The target is a bacterial transcriptional regulator of the MarR family, from Pseudomonadota. The site of interest is a mostly helical surface with exposed aromatic and aliphatic side chains, bordered by charged residues and short loops.

Target sequence, possibly one domain of the protein: MALEADLKDLGWEIWNRWREHGRRSGSMELTAAELDYLYALLSTPDGMRLTQLAALLRVSKASASTMVGKLEARGYLYRSACPEDGRAVLLHASDKARHIEKEEHDVYAETAAALRQGLDEQERRELERLLDKACKGLRRDD

Starting design, a 63-residue minibinder with three helices: SFIITLILQKVANDGLDQGLSEDEVKEKVREHGRQLIERLGADPAEVEFAVEMAFRYLEEIFN

Here is the predicted structure of the unmutated complex.
């Protein structure tokens, strides 16, 4: 179907722009294991303890401690004192780690701009209207 | 999310660096995707998209 092929082409274009952004920002230097840690922290806005992080990733506390130290040294996470227990330490994704998510925003913005180049203003508005309507249909619960 | 796609891209590159076959690398990508869902609560639809992007990348390399 033409729509299915168009969706795959858009997905491919988005992914290629993402690769280029990651290359320029240095996020492509992170390993899969390092990114798993950051994903877990980015998904937990209140932070988490080292033991919780180790449990989620199914690694030893020692391995988690070593990796956390490396990521902290590179500026991807920071520590804070737990408000309820001053002896406990919480781990948080830093602004540098959150920038990886901003790369996603930039990729979508650039892709949207590229799509608009072939369309006049009326066509751009109609495309946006139809896509919004269709995407709302995808969010329905059954 | 974007990070899921980046993770699976890295898994694919690691497999290529190890000299694994296309099928072996694809299986590594799928297994890591399952771990993201199971362990980290990643959205299955986002993981499926990221797996497809990694597969398309691998197919270009092996063609």
């Amino acid at each position: 179907m033409a729509l299915e092929a168009d969706l795959k082409d858009l997905g491919w274009e988005i992914w290629n722009r993402w690769r280029e952004h990651g290359r320029r920002s240095g996020s492509m230097e992170l390993t899969a294991a390092e990114l798993d840690y950051l994903y877990a922290l980015l998904s937990t806005p209140d932070g988490m303890r080292l033991t919780q992080l180790a449990a989620l990733l199914r690694v030893s506390k020692a391995s988690a401690s070593t990796m956390v130290g490396k990521l902290e040294a590179r500026g991807y996470l920071y520590r804070s004192a737990c408000p309820e227990d001053g002896r406990a330490v919480l781990l948080h994704a830093s602004d540098k780690a959150r920038h990886i998510e901003k790369e996603e925003h930039d990729v979508y913005a650039e892709t949207a701009a590229a799509l608009r180049q072939g369309l006049d203003e009326q066509e751009r508005r109609e495309l946006e209207r139809l896509l919004d309507k269709a995407c709302k249909g995808l969010r329905r619960d059954d | 999310s974007f990070i899921i796609t980046l993770i699976l891209q890295k898994v694919a590159n690691d497999g290529l660096d190890q000299g694994l076959s296309e099928d072996e690398v694809k299986e590594k990508v799928r297994e890591h995707g399952r771990q993201l869902i199971e362990r980290l609560g990643a959205d299955p639809a986002e993981v499926e998209f990221a797996v497809e992007m990694a597969f398309r990348y691998l197919e270009e390399i092996f063609n």

The binder's first helix lay against target Trp15, Trp18, Leu35 and Tyr39. Its second reached target Leu56 through Arg58, and its third met target Trp12. Every structure and binding outcome here was computed, and none has been tested experimentally.

Each mutant carried substitutions in the binder and was compared with the parent sequence, meaning the best design up to that point.

## Mutant 1: positions 10 and 60

Lys10→Leu/Glu60→Lys left predicted affinity about the same, and the parent sequence stayed. In the first helix, Lys10 had hydrogen-bonded to the backbone of target Met28. Leucine lost that bond but kept the surrounding packing and reached target Leu35, perhaps an even trade. In the third helix, position 60 rested on target Trp12 with either charge.

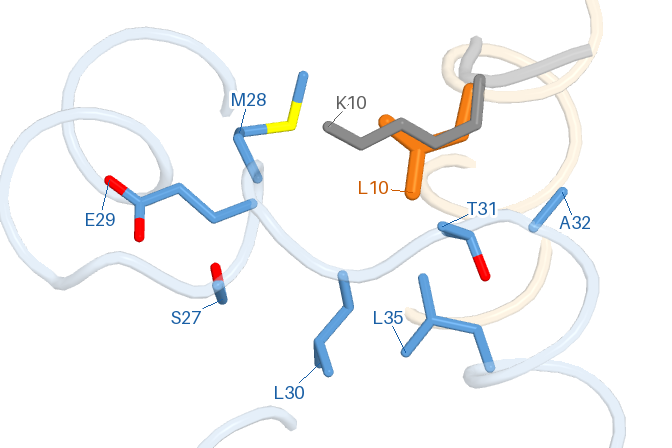
Lys10→Leu near target Met28, Thr31, Ala32 and Leu35, with the old side chain gray, the new one orange and target residues blue. Dashes in these pictures mark polar contacts in a single prediction; some don't hold up in repeat predictions, and the text doesn't count them.

## Mutant 2: positions 6 and 38

Leu6→Gln/Glu38→Lys was predicted to diminish binding and was dropped. Leu6 had packed on target Trp18 and Leu35, whereas glutamine kept only Trp18. Position 38 lost a marginal contact with target Arg58. A polar amide may suit that greasy patch poorly, though the two substitutions were not separated.

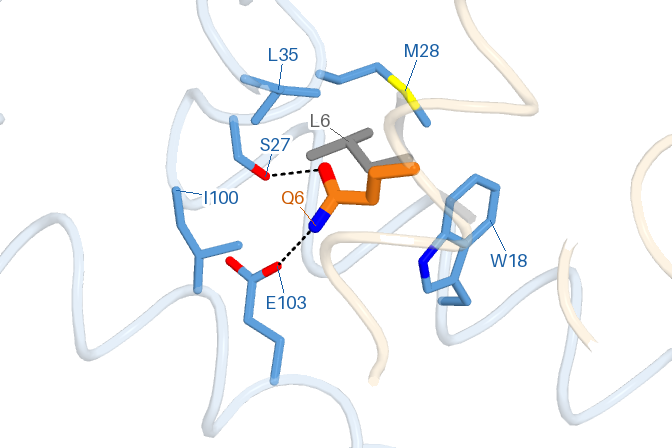
Leu6→Gln near target Trp18, Met28 and Leu35.

## Mutant 3: position 53

With Met53→Glu, predicted affinity rose, and this became the parent sequence. Met53, in the third helix, had only grazed target Gly11, and glutamate made no consistent target contact. The contacts do not explain the gain.

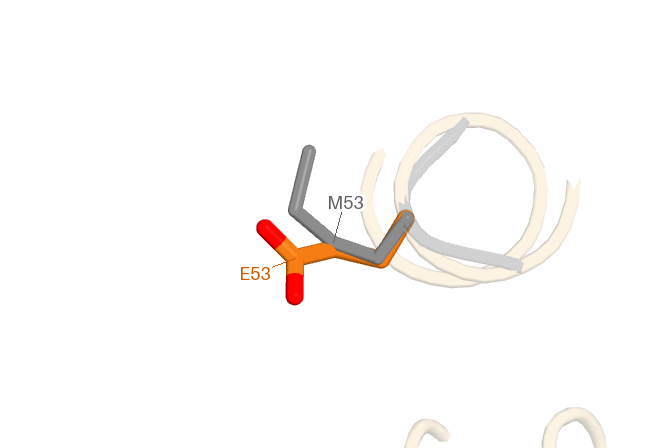
Met53→Glu, with the old binder laid onto the new pose and no target residue near enough to draw.

## Mutant 4: position 5

Thr5→Phe made no appreciable difference to predicted binding and was not kept. In the new parent's model, Thr5 had no steady hold on the target. Phenylalanine reached target Trp15 and Trp18, but binder Leu6 lost target Leu35, possibly cancelling the benefit.

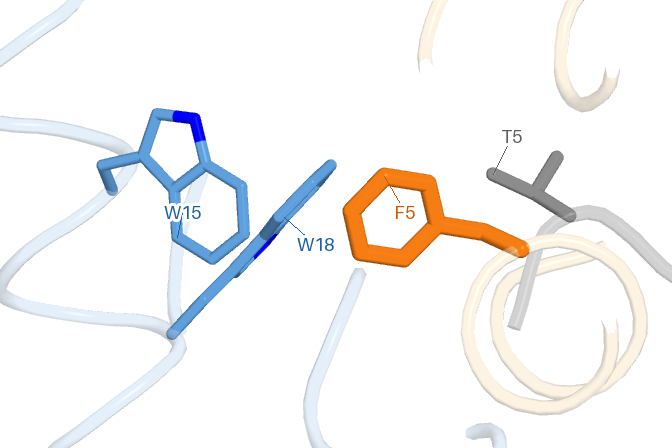
Thr5→Phe beside target Trp15 and Trp18.

## Mutant 5: position 3

The modelled interface deteriorated with Ile3→Phe, so isoleucine stayed. Ile3 had packed on target Tyr39, Leu42, Ile100 and Glu101. The ring kept these and added target Leu35 and Leu38. Touching more residues need not mean fitting better, and the ring may have been too bulky here.

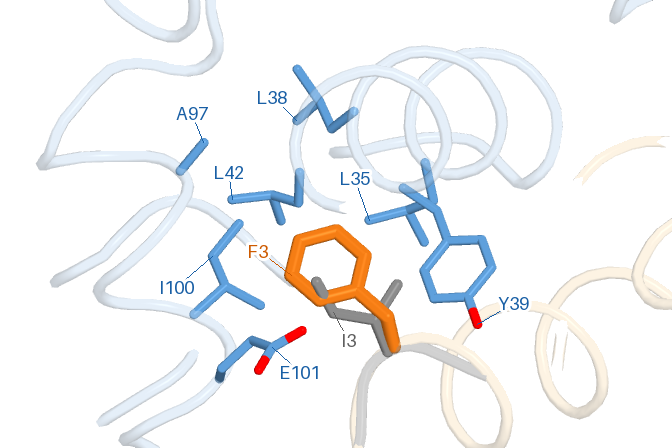
Ile3→Phe among target Leu35, Leu38, Tyr39, Leu42 and Ile100.

## Mutant 6: position 7

Ile7→Val was expected to reduce affinity and was set aside. Both side chains touched target Leu35, which binder Ile3 now reached as well. Valine is shorter by a carbon and may have filled the space less completely.

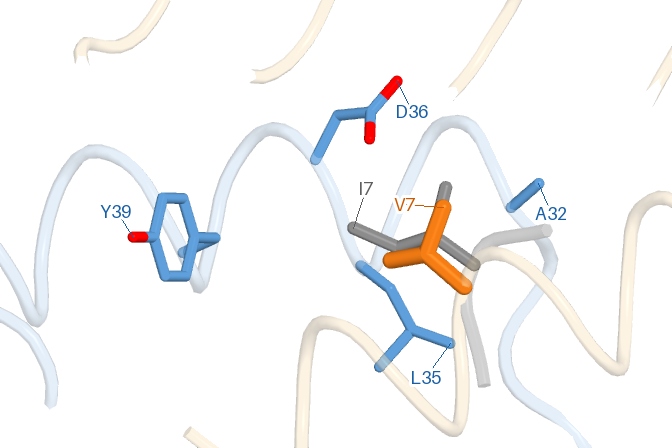
Ile7→Val near target Leu35, Asp36 and Tyr39.

## Mutant 7: position 10

The Lys10→Ile mutant was predicted to bind more weakly and was discarded. In this parent, Lys10 hydrogen-bonded to the backbone of target Met28 and Leu30, while isoleucine only packed on target Thr31 and Ala32. Leucine had forgone hydrogen bonding in mutant 1 without an evident net cost, but it also reached target Met28 and Leu35. Isoleucine, branched close to its backbone, may have been unable to compensate that way.

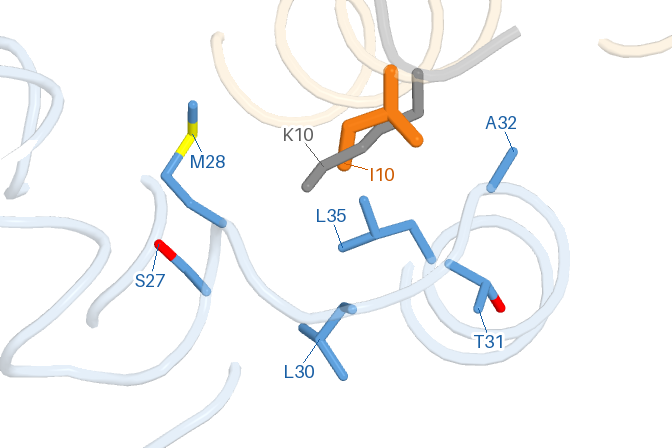
Lys10→Ile beside target Met28, Leu30, Thr31 and Ala32.

## Mutant 8: position 7

Predicted affinity fell with Ile7→Leu, leaving the parent sequence in place. Leucine retained target Leu35 and added contact with target Asp36. Since valine also fared worse, this spot seemed to favor isoleucine's particular length and branching.

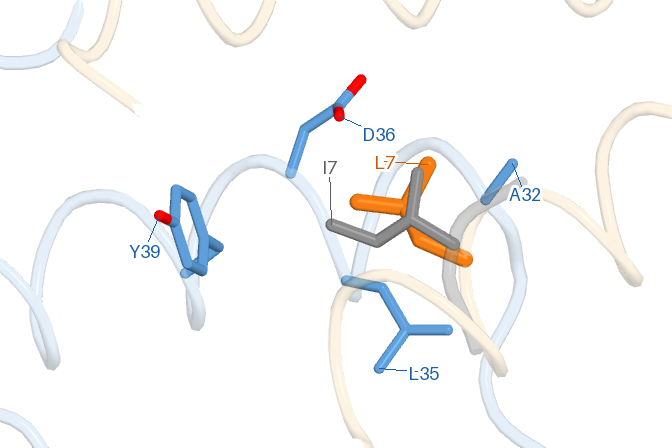
Ile7→Leu near target Leu35 and Asp36.

## Mutant 9: positions 40 and 42

Leu40→Ile/Ala42→Val was predicted to diminish binding, and neither was kept. Leu40, in the second helix, had covered target Tyr39, Ala40, Leu56 and Leu57; isoleucine held only Tyr39 and Leu57. In the following loop, position 42 touched target Tyr39 either way. Binder Arg39 gained a hydrogen bond to the backbone of target Leu57, but lost packing or crowding by valine may have outweighed it.

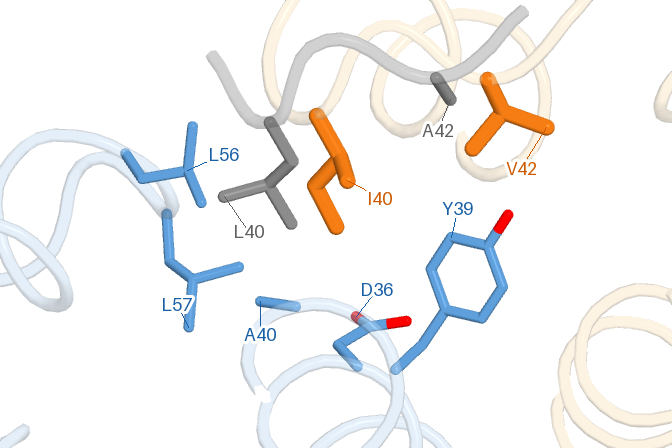
Leu40→Ile/Ala42→Val near target Tyr39, Ala40, Leu56 and Leu57.

## Mutant 10: positions 5 and 10

Thr5→Phe/Lys10→Gln was predicted to boost binding, and both entered the parent sequence. Phe5 packed on target Trp18, where threonine had lacked a steady contact. Gln10 preserved lysine's hydrogen bonds to the backbone of target Met28 and Leu30, which an amide can donate without carrying a charge, and it also touched target Leu35. Phe5 alone had been neutral, so the gain may have come from glutamine or from the pairing.

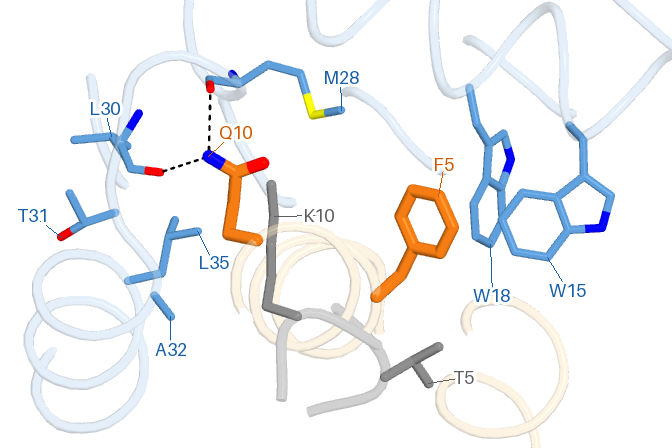
Thr5→Phe/Lys10→Gln with target Trp18, Met28, Leu30 and Leu35.

## Mutant 11: position 50

The modelled interface improved with Ala50→Ile, which was carried forward. Alanine had made no stable target contact, but isoleucine extended from the third helix onto target Trp15, whose broad ring suits a hydrophobic partner. The first helix appeared to settle too: binder Phe5, Leu6 and Gln9 gained target Met28, Leu35 and Arg19, respectively.

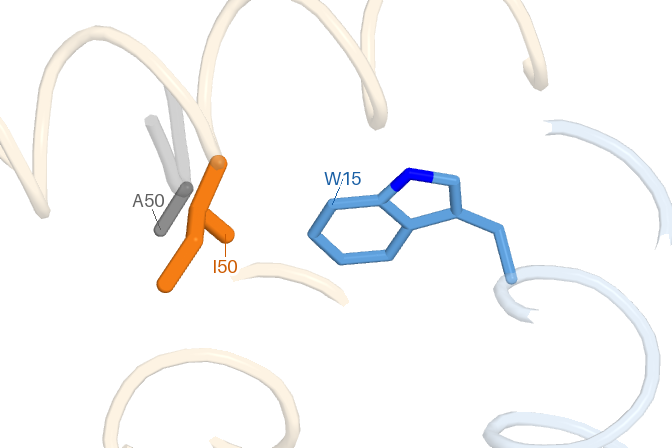
Ala50→Ile against target Trp15.

## Mutant 12: positions 7 and 40

With Ile7→Val/Leu40→Glu, predicted affinity fell sharply, and the pair was rejected. Ile7 had by now spanned target Leu35, Asp36 and Tyr39, while valine reached only Leu35. Glu40 hydrogen-bonded to the backbone of target Ala40, but lost target Leu56 and brought its negative charge near target Asp36. Binder Ser1 and Phe2 also lost hydrogen bonds to target Glu101. Thinner packing and repulsion probably both contributed.

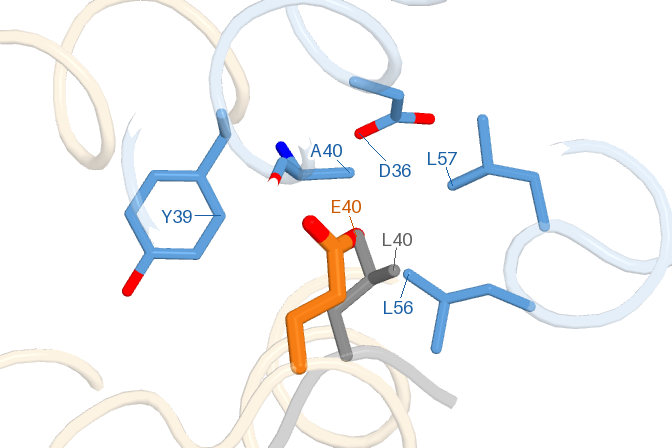
Leu40→Glu near target Asp36, Tyr39, Leu56 and Leu57.

## Mutant 13: positions 11 and 39

Val11→Ile/Arg39→Pro was expected to reduce affinity greatly and went no further. Val11 had brushed target Ala32, and Arg39 had lain against target Arg58 despite their like charges. The mutant could not be placed reliably on the target, so its contacts are unknown. Proline lacks the backbone hydrogen that helices depend on and may have disrupted the second helix, although Ile11 cannot be cleared.

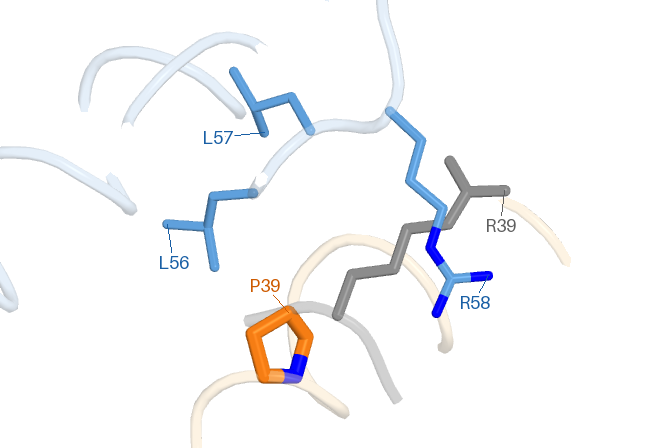
Arg39→Pro, laid onto the earlier design's pose, near target Leu56, Leu57 and Arg58.

## Mutant 14: position 5

The Phe5→Asn mutant was predicted to bind much more weakly, so phenylalanine remained. The ring had contacted target Trp15, Trp18, Arg19 and Met28; asparagine retained only Trp18. Backbone hydrogen bonds from binder Phe2 and Ile3 to target Glu101 vanished too. Though neutral when first introduced, the ring had apparently become important as the interface changed around it.

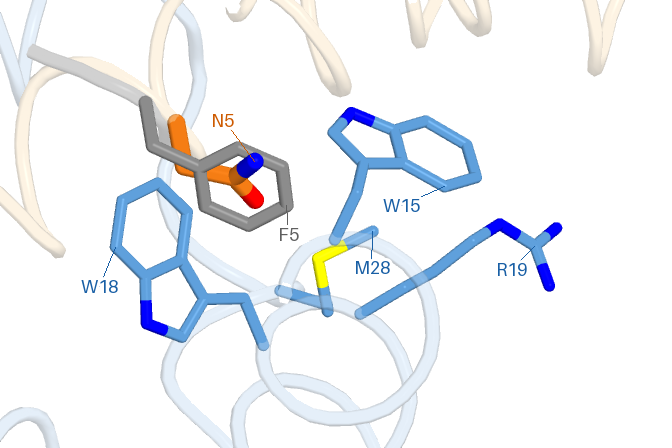
Phe5→Asn among target Trp15, Trp18, Arg19 and Met28.

## Mutant 15: position 9

The modelled interface deteriorated markedly with Gln9→Phe, which was dropped. Glutamine had packed on target Arg19 and Met28. The new ring met target Trp15 instead, and binder Phe5 lost Arg19 and Met28 as well. A second ring one helical turn away may have crowded the first.

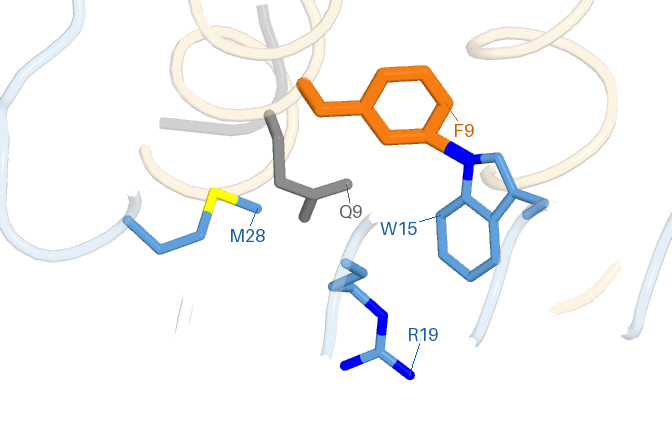
Gln9→Phe near target Trp15, Arg19 and Met28.

## Mutant 16: position 4

Ile4→Met left predicted binding essentially unchanged and was not adopted. Both side chains packed on target Tyr39, suggesting some freedom in hydrophobic shape here. Small losses elsewhere, including binder Ile3's hydrogen bond to target Glu101, had no clear net effect.

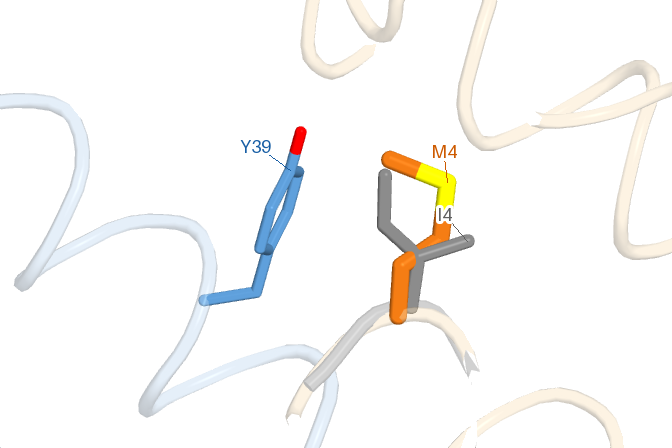
Ile4→Met against target Tyr39.

## Mutant 17: position 53

Predicted affinity held steady with Glu53→Asp, and glutamate stayed. Glu53 now rested on target Trp15. Aspartate kept that contact and added a salt bridge to target Arg19, but such pairs often yield little on a protein surface, where water competes for both charges.

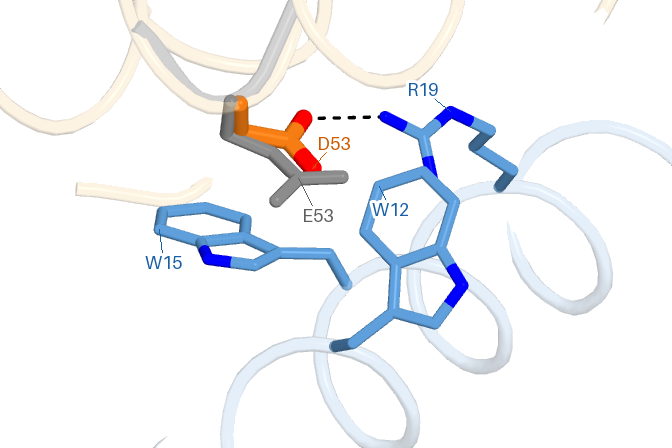
Glu53→Asp beside target Trp15 and Arg19.

## Mutant 18: position 2

Phe2→Tyr was expected to leave affinity much as it was, so the parent sequence stood. Both rings packed on target Trp18, Ile100, Glu103 and Glu104. Tyrosine's hydroxyl added hydrogen bonds to the backbone of target Trp18 and Gly22, which may only have repaid the cost of shedding its water.

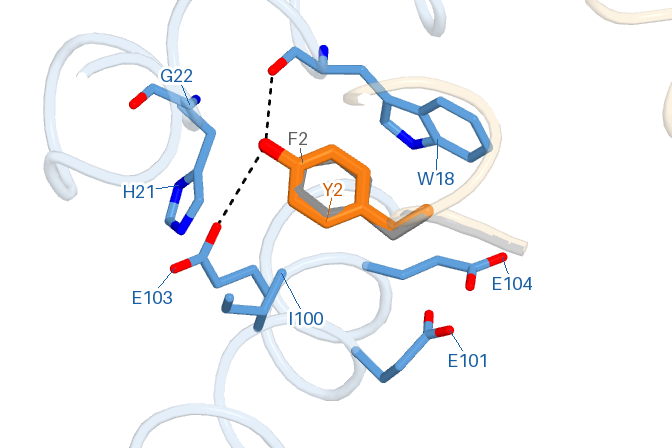
Phe2→Tyr among target Trp18, Gly22, Ile100, Glu103 and Glu104.

## Mutant 19: position 40

Leu40→Glu was predicted to diminish binding and was not kept. Glutamate again gave up leucine's contact with target Leu56 and sat near target Asp36, while the binder's N-terminus lost its hydrogen bonds to target Glu101. An acid thus seemed ill suited to this patch. The decline was smaller than in mutant 12, consistent with Val7 having added its own penalty there.

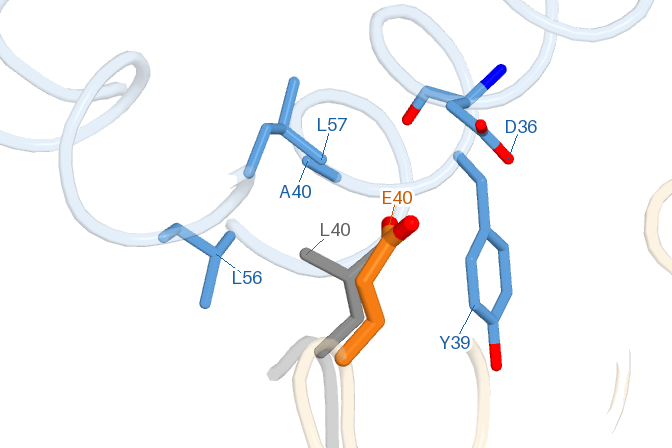
Leu40→Glu near target Asp36, Tyr39, Leu56 and Leu57.

## The resulting design

The best design was mutant 11, carrying Thr5→Phe/Lys10→Gln/Ala50→Ile/Met53→Glu. It was predicted to bind far more tightly than the starting design, with a confidently modelled interface.

Final sequence: SFIIFLILQQVANDGLDQGLSEDEVKEKVREHGRQLIERLGADPAEVEFIVEEAFRYLEEIFN

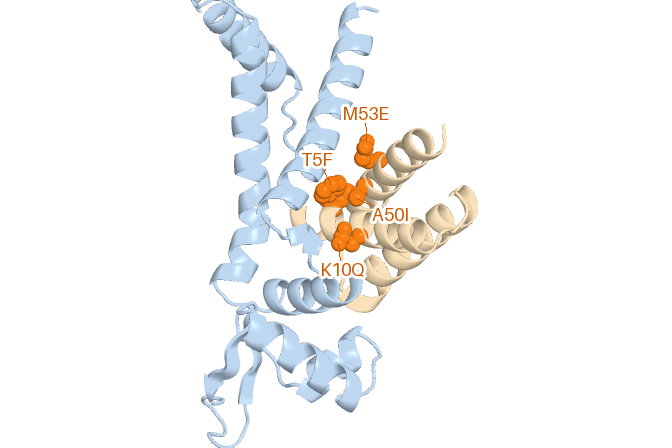
The whole final complex, with the target pale blue, the binder pale orange and side chains that differ from the start shown as orange spheres.

## What this target wants

The predictions favor a closely fitted hydrophobic face on the binder's first helix. That means an aromatic ring at position 2 against target Trp18 and Ile100, phenylalanine at 5 among target Trp15, Trp18 and Met28, and isoleucine at 3 and 7 against target Leu35 and Tyr39. Leucine probably suits position 6, while 4 tolerates isoleucine or methionine. Glutamine is favored at 9 and, alongside Phe5, at 10, where it hydrogen-bonds to the backbone of target Met28 and Leu30. The best model also has the binder's N-terminus hydrogen-bonded to target Glu101.

On the other helices, the models favor leucine at binder position 40 against target Tyr39, Leu56 and Leu57, isoleucine at 50 on target Trp15, and an acidic residue at 53. They argue against rings at 3 or 9, valine or leucine at 7, isoleucine at 10, a small polar residue at 5, an acid at 40 near target Asp36, and probably proline in the second helix. Extra hydrogen bonds from position 2 and a salt bridge from 53 brought no predicted gain, so snug packing appears to be the higher priority.